# Editing a nanobody against a bacterial ferredoxin domain

A methionine, with its flexible, sulfur-bearing side chain, sits in a helix just beyond a run of lysines. Nearby lie a short strand and a loop containing cysteine and glycine. This patch belongs to our target, a 2Fe-2S ferredoxin-type domain-containing protein from Bacillales.

Target sequence: MGLVQNQNKLEIQPIKGKLLLDAALQQGQDLKFKCRKGTCGVCTVKIEEGASHLHPPNDKEKKKLKMALNQGYRLACQSMIQ

The binder is a nanobody, with three variable loops called CDR1, CDR2 and CDR3.

Starting sequence: QVQLQESGGGLVQAGDSLRLSCAASGRTSSIGGMGWFRQAPGKEREFVAASRYFPLYADSVKGRFTISRNNAKNTVYLQMNSLKPEDTAVYYCVAERKDSEELIHDADDVDYWGQGTQVTVSS

Here is the predicted structure of the unmutated complex.
Amino acid sequence: MGLVQNQNKLEIQPIKGKLLLDAALQQGQDLKFKCRKGTCGVCTVKIEEGASHLHPPNDKEKKKLKMALNQGYRLACQSMIQ
Amino acid sequence: QVQLQESGGGLVQAGDSLRLSCAASGRTSSIGGMGWFRQAPGKEREFVAASRYFPLYADSVKGRFTISRNNAKNTVYLQMNSLKPEDTAVYYCVAERKDSEELIHDADDVDYWGQGTQVTVSS
């Protein structure tokens, strides 16, 4: 999967059942985060490739990101890999 | 309380560029996201761009406008390229409080409004 955060490209292998943030950190990617609760927005990433590996946005992502979901953004701390 | 002061508006020809600036003053440590709305004559205020953790653009300006911030100066910029007559509007600097749970998407998300600066694009 290809992600972008703050113009930094991140590459991860999807791990079924893990949160996107946890998979990224386990694979040594420098993904910035803070609250892990879906409230602060610091973990926002743009999905450039592999969006089909993620479950649909949850309620916290819908509330926080709204129209940004339509531009390919997700909360890494809330996005579950399927 | 926060005050927002826009600058850089004016009259230009279609195809020209303009750069808007907005400086925040007052309790600037309470500012979260900053951005821009615009209002054309006879129309509702519409979202243009915002930046808090990432830049977000209205579809009508994506690829032509670029938002940027200098957080140390509490200043937000809007670089407007390839201007069209349809971009003619009063441009408002906007900001939200840092404790806001909402990212700026519509007028209801805005905590602070600037006075506006006129941008006129002639054909």

Every structure here, and every gain or loss in binding, is a computational estimate rather than a measurement. Residues are numbered sequentially along each chain, without an antibody numbering scheme. Each variant makes one replacement in the current lead, the best design up to that point.

## Asp109→Asn

With Asp109→Asn in the binder's CDR3, the interaction with the target is predicted to suffer. The replacement removes a negative charge while keeping roughly the same shape. Neither this variant nor the starting design settles into a reliable position on the target, so the comparison is uncertain and no contact explains it. The starting design remains the lead.

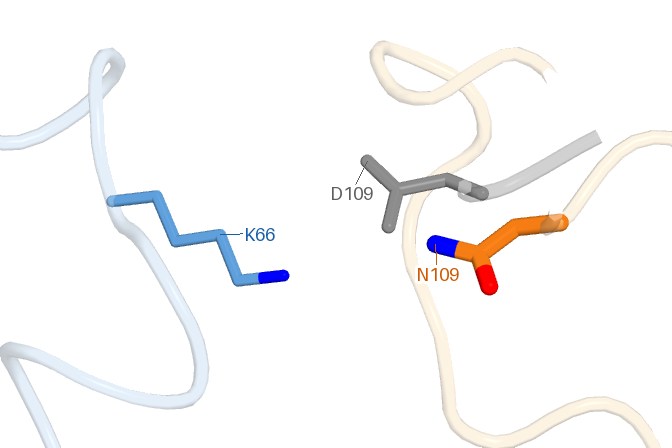
Asp109→Asn near the target's Lys66, with the old side chain in gray, the new one in orange and target residues in blue. Throughout, dashed lines are the polar contacts of just the one model drawn; the text counts only contacts that most of the models share.

## Pro55→Val

If Pro55→Val is made in CDR2, the binder is expected to bind worse. Valine lacks the ring with which proline restricts the backbone, so the loop may become more flexible. Again, neither design can be placed with confidence, which leaves both the outcome and its cause in doubt. Proline stays.

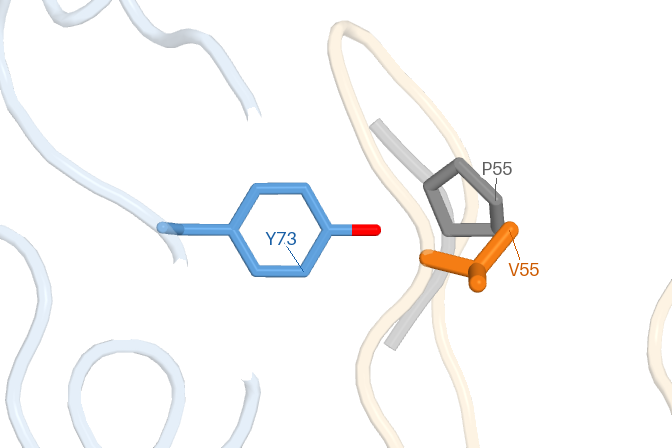
Pro55→Val, shown with the target's Tyr73.

## Leu56→Trp

Leu56→Trp, also in CDR2, is predicted to enhance affinity greatly. With leucine there is no dependable model of the complex, whereas with tryptophan the binder takes up a defined position, its new ring resting against the target's Met67.

Methionine pairs well with aromatic residues because its flexible chain and polarizable sulfur can settle against a flat ring. The broad face of tryptophan plausibly provides an anchor that leucine cannot. This variant becomes the current lead.

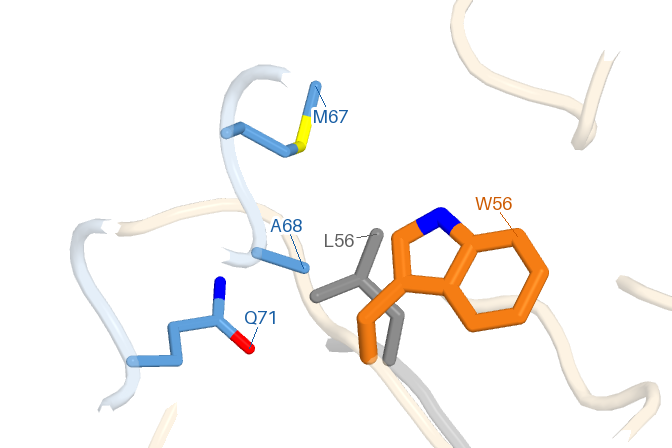
Leu56→Trp beside the target's Met67, Ala68 and Gln71.

## Trp56→Ser

The Trp56→Ser variant's modelled grip on the target is far looser than the lead's. Where tryptophan lies against the target's Met67, serine offers only a small polar group, and the binder no longer finds a convincing position. Together with the leucine result, this suggests that the spot needs a large ring. Trp56 is kept.

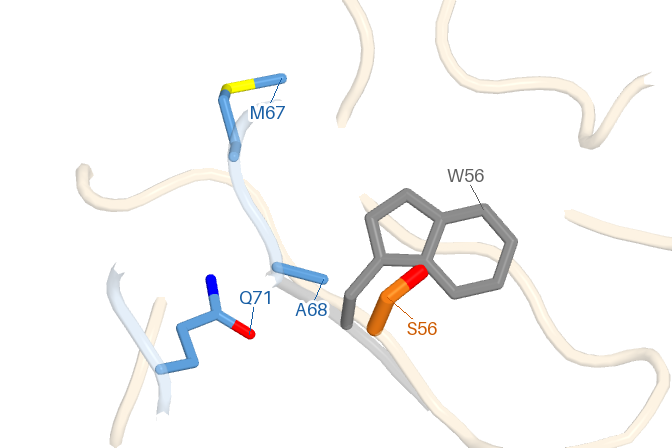
Trp56→Ser with the target's Met67, Ala68 and Gln71.

## Tyr53→His

The predicted interaction weakens with Tyr53→His in CDR2. Tyrosine rests on Gly41 and Val42 in a target loop. Histidine keeps those contacts and adds a hydrogen bond to the backbone of the target's Cys40.

An extra hydrogen bond need not be a net gain, since both partners must give up bonds to water to form it. The smaller, more polar ring may also cover this loop less effectively. The lead keeps tyrosine.

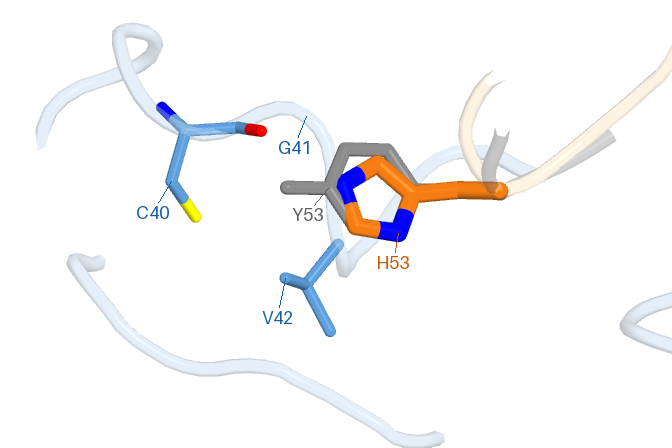
Tyr53→His next to the target's Cys40, Gly41 and Val42.

## Glu102→Tyr

If CDR3 takes the replacement Glu102→Tyr, computed binding becomes much worse. The negatively charged glutamate forms a salt bridge with the target's Lys66. Neutral tyrosine cannot make that pairing, and the variant has no trustworthy placement. Charge matching probably matters along this lysine-rich stretch, although the added bulk could also contribute. Glu102 stays.

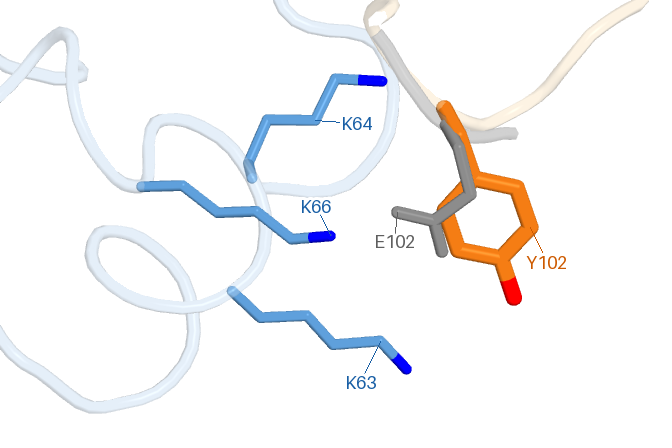
Glu102→Tyr, shown with the target's Lys63, Lys64 and Lys66.

## Pro55→Met

Back in CDR2, Pro55→Met is predicted to reduce affinity sharply. In the current lead, the backbone of Pro55 hydrogen-bonds to Tyr73 on a target strand. With methionine, the whole arrangement becomes uncertain.

Methionine has the same backbone carbonyl, so proline's advantage may lie in holding the loop in a suitable shape. That would also fit the more doubtful valine result. Proline is retained.

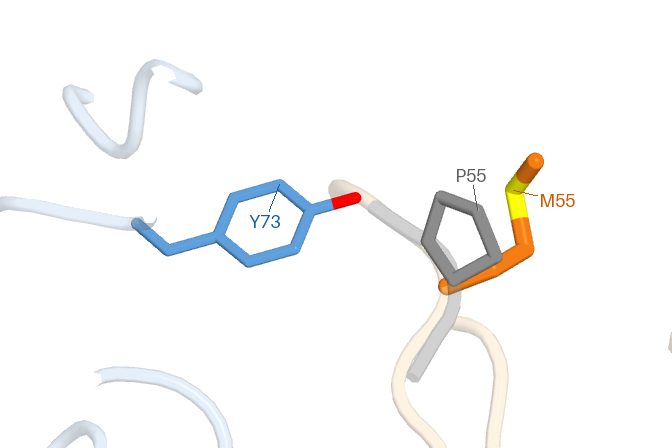
Pro55→Met near the target's Tyr73.

## Tyr57→Arg

With Tyr57→Arg in CDR2, the binder's predicted hold is looser than before. Both residues hydrogen-bond through their backbone to the target's Gln71. Elsewhere, however, the binder's framework residue Lys62 loses its contact with that same glutamine. The replacement's effects evidently reach beyond its own position, though the lost contact may be only part of the cost. The lead is unchanged.

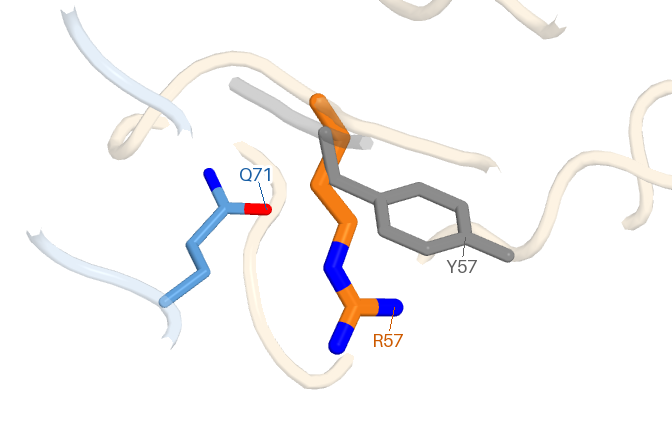
Tyr57→Arg beside the target's Gln71.

## Leu103→Phe

The modelled interaction benefits greatly from Leu103→Phe in CDR3. Leucine lies against the target's Lys64. Phenylalanine keeps that contact and also reaches the target's Gly41, spanning the gap between helix and loop.

Both partners suit an aromatic ring. Lysine has a long hydrocarbon stem beneath its charged tip, and glycine, having no side chain, lets a flat surface approach the backbone closely. That extra coverage likely explains the gain. Phe103 joins Trp56 in the current lead.

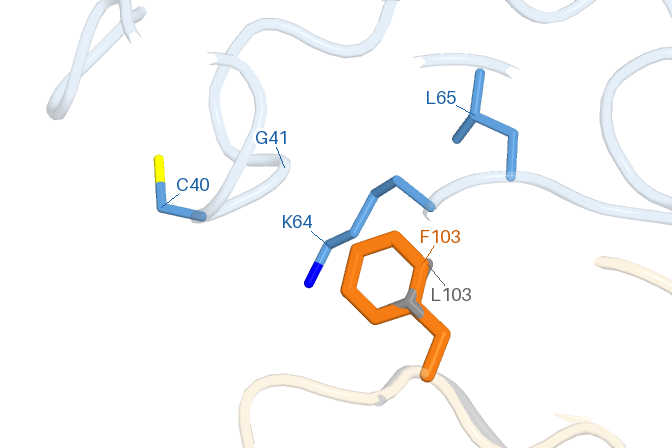
Leu103→Phe among the target's Cys40, Gly41, Lys64 and Leu65.

## His105→Trp

If His105→Trp is made in CDR3, the binder is expected to bind far worse. Histidine hydrogen-bonds to the backbone of the target's Leu65 and sits against Lys66 and Met67. Tryptophan still touches the latter pair and extends to Ala68, but the hydrogen bond disappears.

In addition, the binder's Trp56 and framework Phe47 both lose contact with Met67. The bulky double ring seems to disturb the packing around the methionine, costing more than its added reach earns. The variant is set aside.

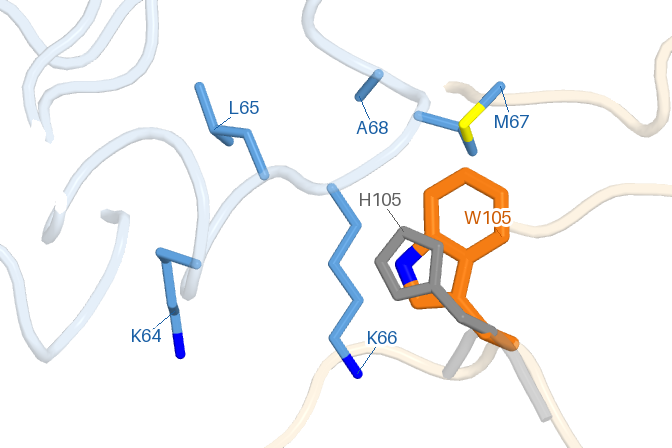
His105→Trp alongside the target's Lys64, Leu65, Lys66, Met67 and Ala68.

## Tyr53→Trp

In CDR2, Tyr53→Trp lowers the computed affinity. Tryptophan rests on the target's Gly41 and Val42 just as tyrosine does, and the binder's Phe103 gains a contact with the target's Leu65.

But the binder's Phe54 comes away from the target's Leu65 and Ala68, and the salt bridge from Glu102 to Lys66 is lost. Accommodating the larger ring appears to shift both binder loops. Tyr53 stays.

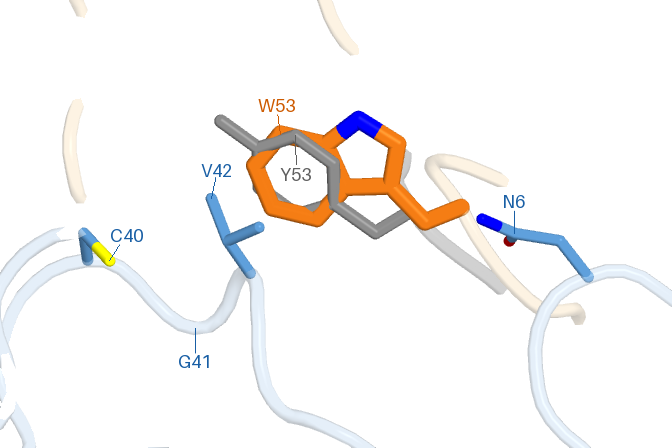
Tyr53→Trp with the target's Asn6, Cys40, Gly41 and Val42.

## Tyr57→Val

The Tyr57→Val variant is predicted to grip the target less tightly than the lead does. Its backbone hydrogen bond to the target's Gln71 survives, and the contacts offer no explanation for the decline. Tyrosine may help support CDR2 in a way that neither valine nor arginine does. It remains in the lead.

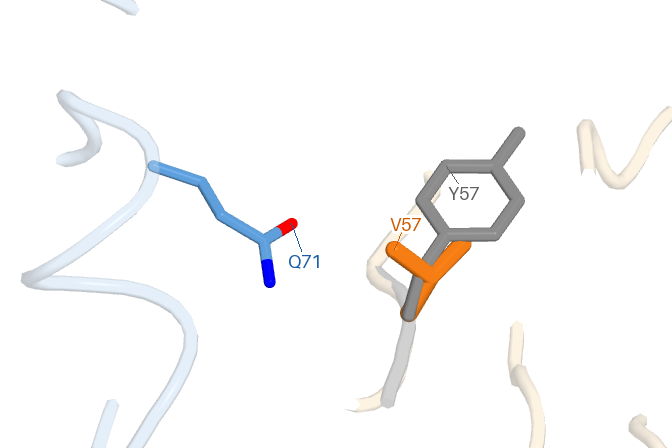
Tyr57→Val near the target's Gln71.

## Tyr53→Leu

The computed interaction suffers badly with Tyr53→Leu. Whereas tyrosine sits snugly on the target's Gly41 and Val42, leucine only grazes them and Asn6. The binder's Phe54 also loses touch with the target's Ala68.

Hydrophobicity alone seems insufficient here. Histidine and tryptophan both keep their packing on the loop and cost less, which suggests that it favors a flat ring, ideally of tyrosine's size. The lead stands.

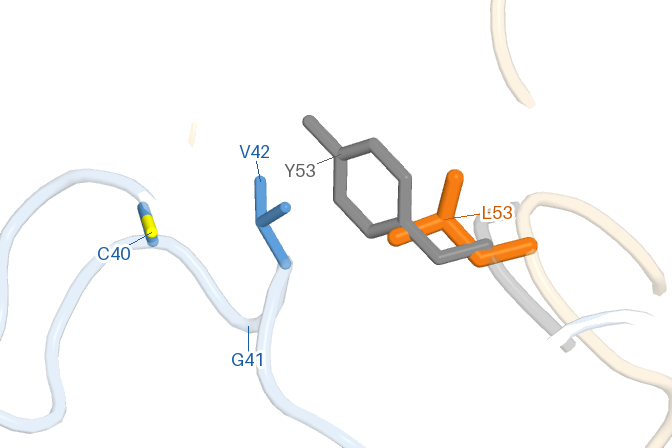
Tyr53→Leu beside the target's Cys40, Gly41 and Val42.

## Tyr57→Gln

If Tyr57→Gln is made, the binder is predicted to bind less well. Glutamine preserves the backbone hydrogen bond to the target's Gln71 and adds another through its side chain, while the binder's Lys62 loses contact with Gln71.

Valine fares worse than tyrosine even without that loss, so Lys62 cannot explain every result here. What all three replacements lack is the aromatic ring, though its role remains unclear. Tyr57 is kept.

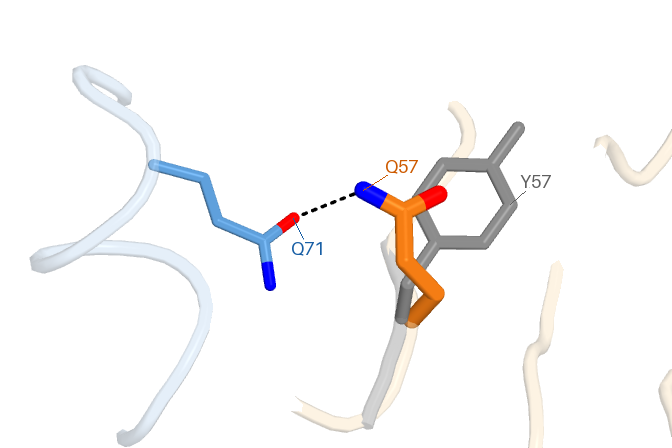
Tyr57→Gln, shown with the target's Gln71.

## Phe103→Ile

Phe103→Ile in CDR3 brings a large drop in predicted affinity. Phenylalanine spans the target's Gly41 and Lys64, but with isoleucine the binder cannot be reliably positioned. Like leucine, isoleucine is nonpolar yet shorter and branched, which supports the idea that the ring's reach and flatness matter. Phe103 stays.

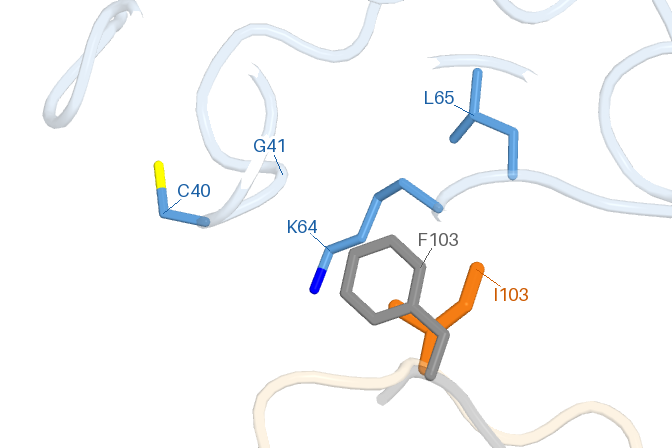
Phe103→Ile with the target's Cys40, Gly41, Lys64 and Leu65.

## His105→Tyr

With His105→Tyr in CDR3, the modelled grip is tighter than before. Tyrosine preserves histidine's hydrogen bond to the backbone of the target's Leu65 and adds one to the backbone of Lys64. Its packing also broadens from Lys66 and Met67 to include Lys64 and Leu65.

Unlike tryptophan, it leaves the binder's Phe47 and Trp56 in contact with Met67. A single ring tipped with a hydroxyl seems to reach the target's backbone without crowding its neighbors. This variant becomes the lead.

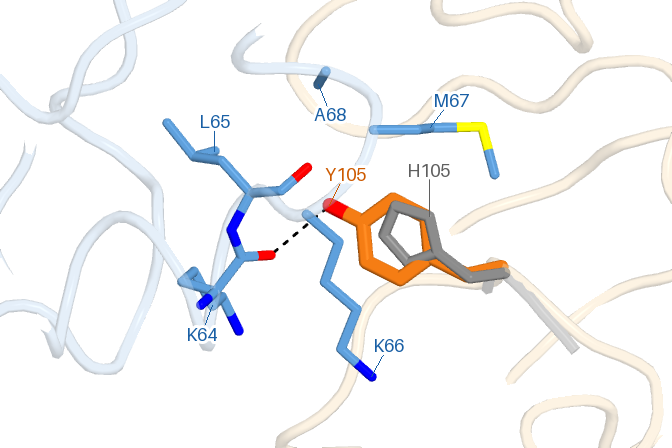
His105→Tyr beside the target's Lys64, Leu65, Lys66, Met67 and Ala68.

## What this target wants from a binder

The best design overall carries Leu56→Trp, Leu103→Phe and His105→Tyr. It is predicted to bind far better than the starting nanobody, and its interface is modelled with confidence.

Final sequence: QVQLQESGGGLVQAGDSLRLSCAASGRTSSIGGMGWFRQAPGKEREFVAASRYFPWYADSVKGRFTISRNNAKNTVYLQMNSLKPEDTAVYYCVAERKDSEEFIYDADDVDYWGQGTQVTVSS

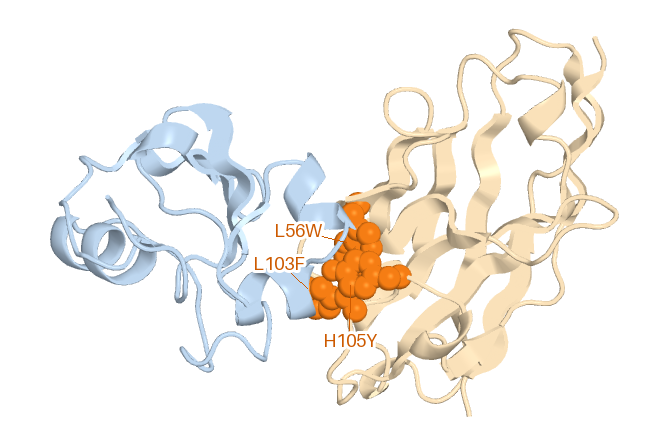
The final complex, with the target in pale blue, the binder in pale orange and side chains that differ from the start as orange spheres.

The predictions favor aromatic rings matched to the space available. Around the target's Met67, they prefer a large ring at binder position 56 and, at 105, a tyrosine that also hydrogen-bonds to the backbone. The target's Gly41 is best covered by the binder's Tyr53 and Phe103, which extend to Val42 and Lys64 respectively.

They also favor keeping the binder's negatively charged Glu102 opposite the target's Lys66, its rigid Pro55 by Tyr73, and its Tyr57 by Gln71.

Other binder contacts are never varied, so their preferences are unknown. Phe54 lies against the target's Thr44, Leu65, Ala68 and Tyr73, and the backbone of Glu101 hydrogen-bonds to Lys64. From the framework, Phe47 touches Met67 and Lys62 touches Gln71.

The predictions argue against small or branched side chains in place of the rings tested, against giving up the proline or the salt bridge, and against tryptophan at 53 or 105, where it disrupts other contacts. Nor do they reward an added hydrogen bond at 53 or 57 when it comes at the price of tyrosine.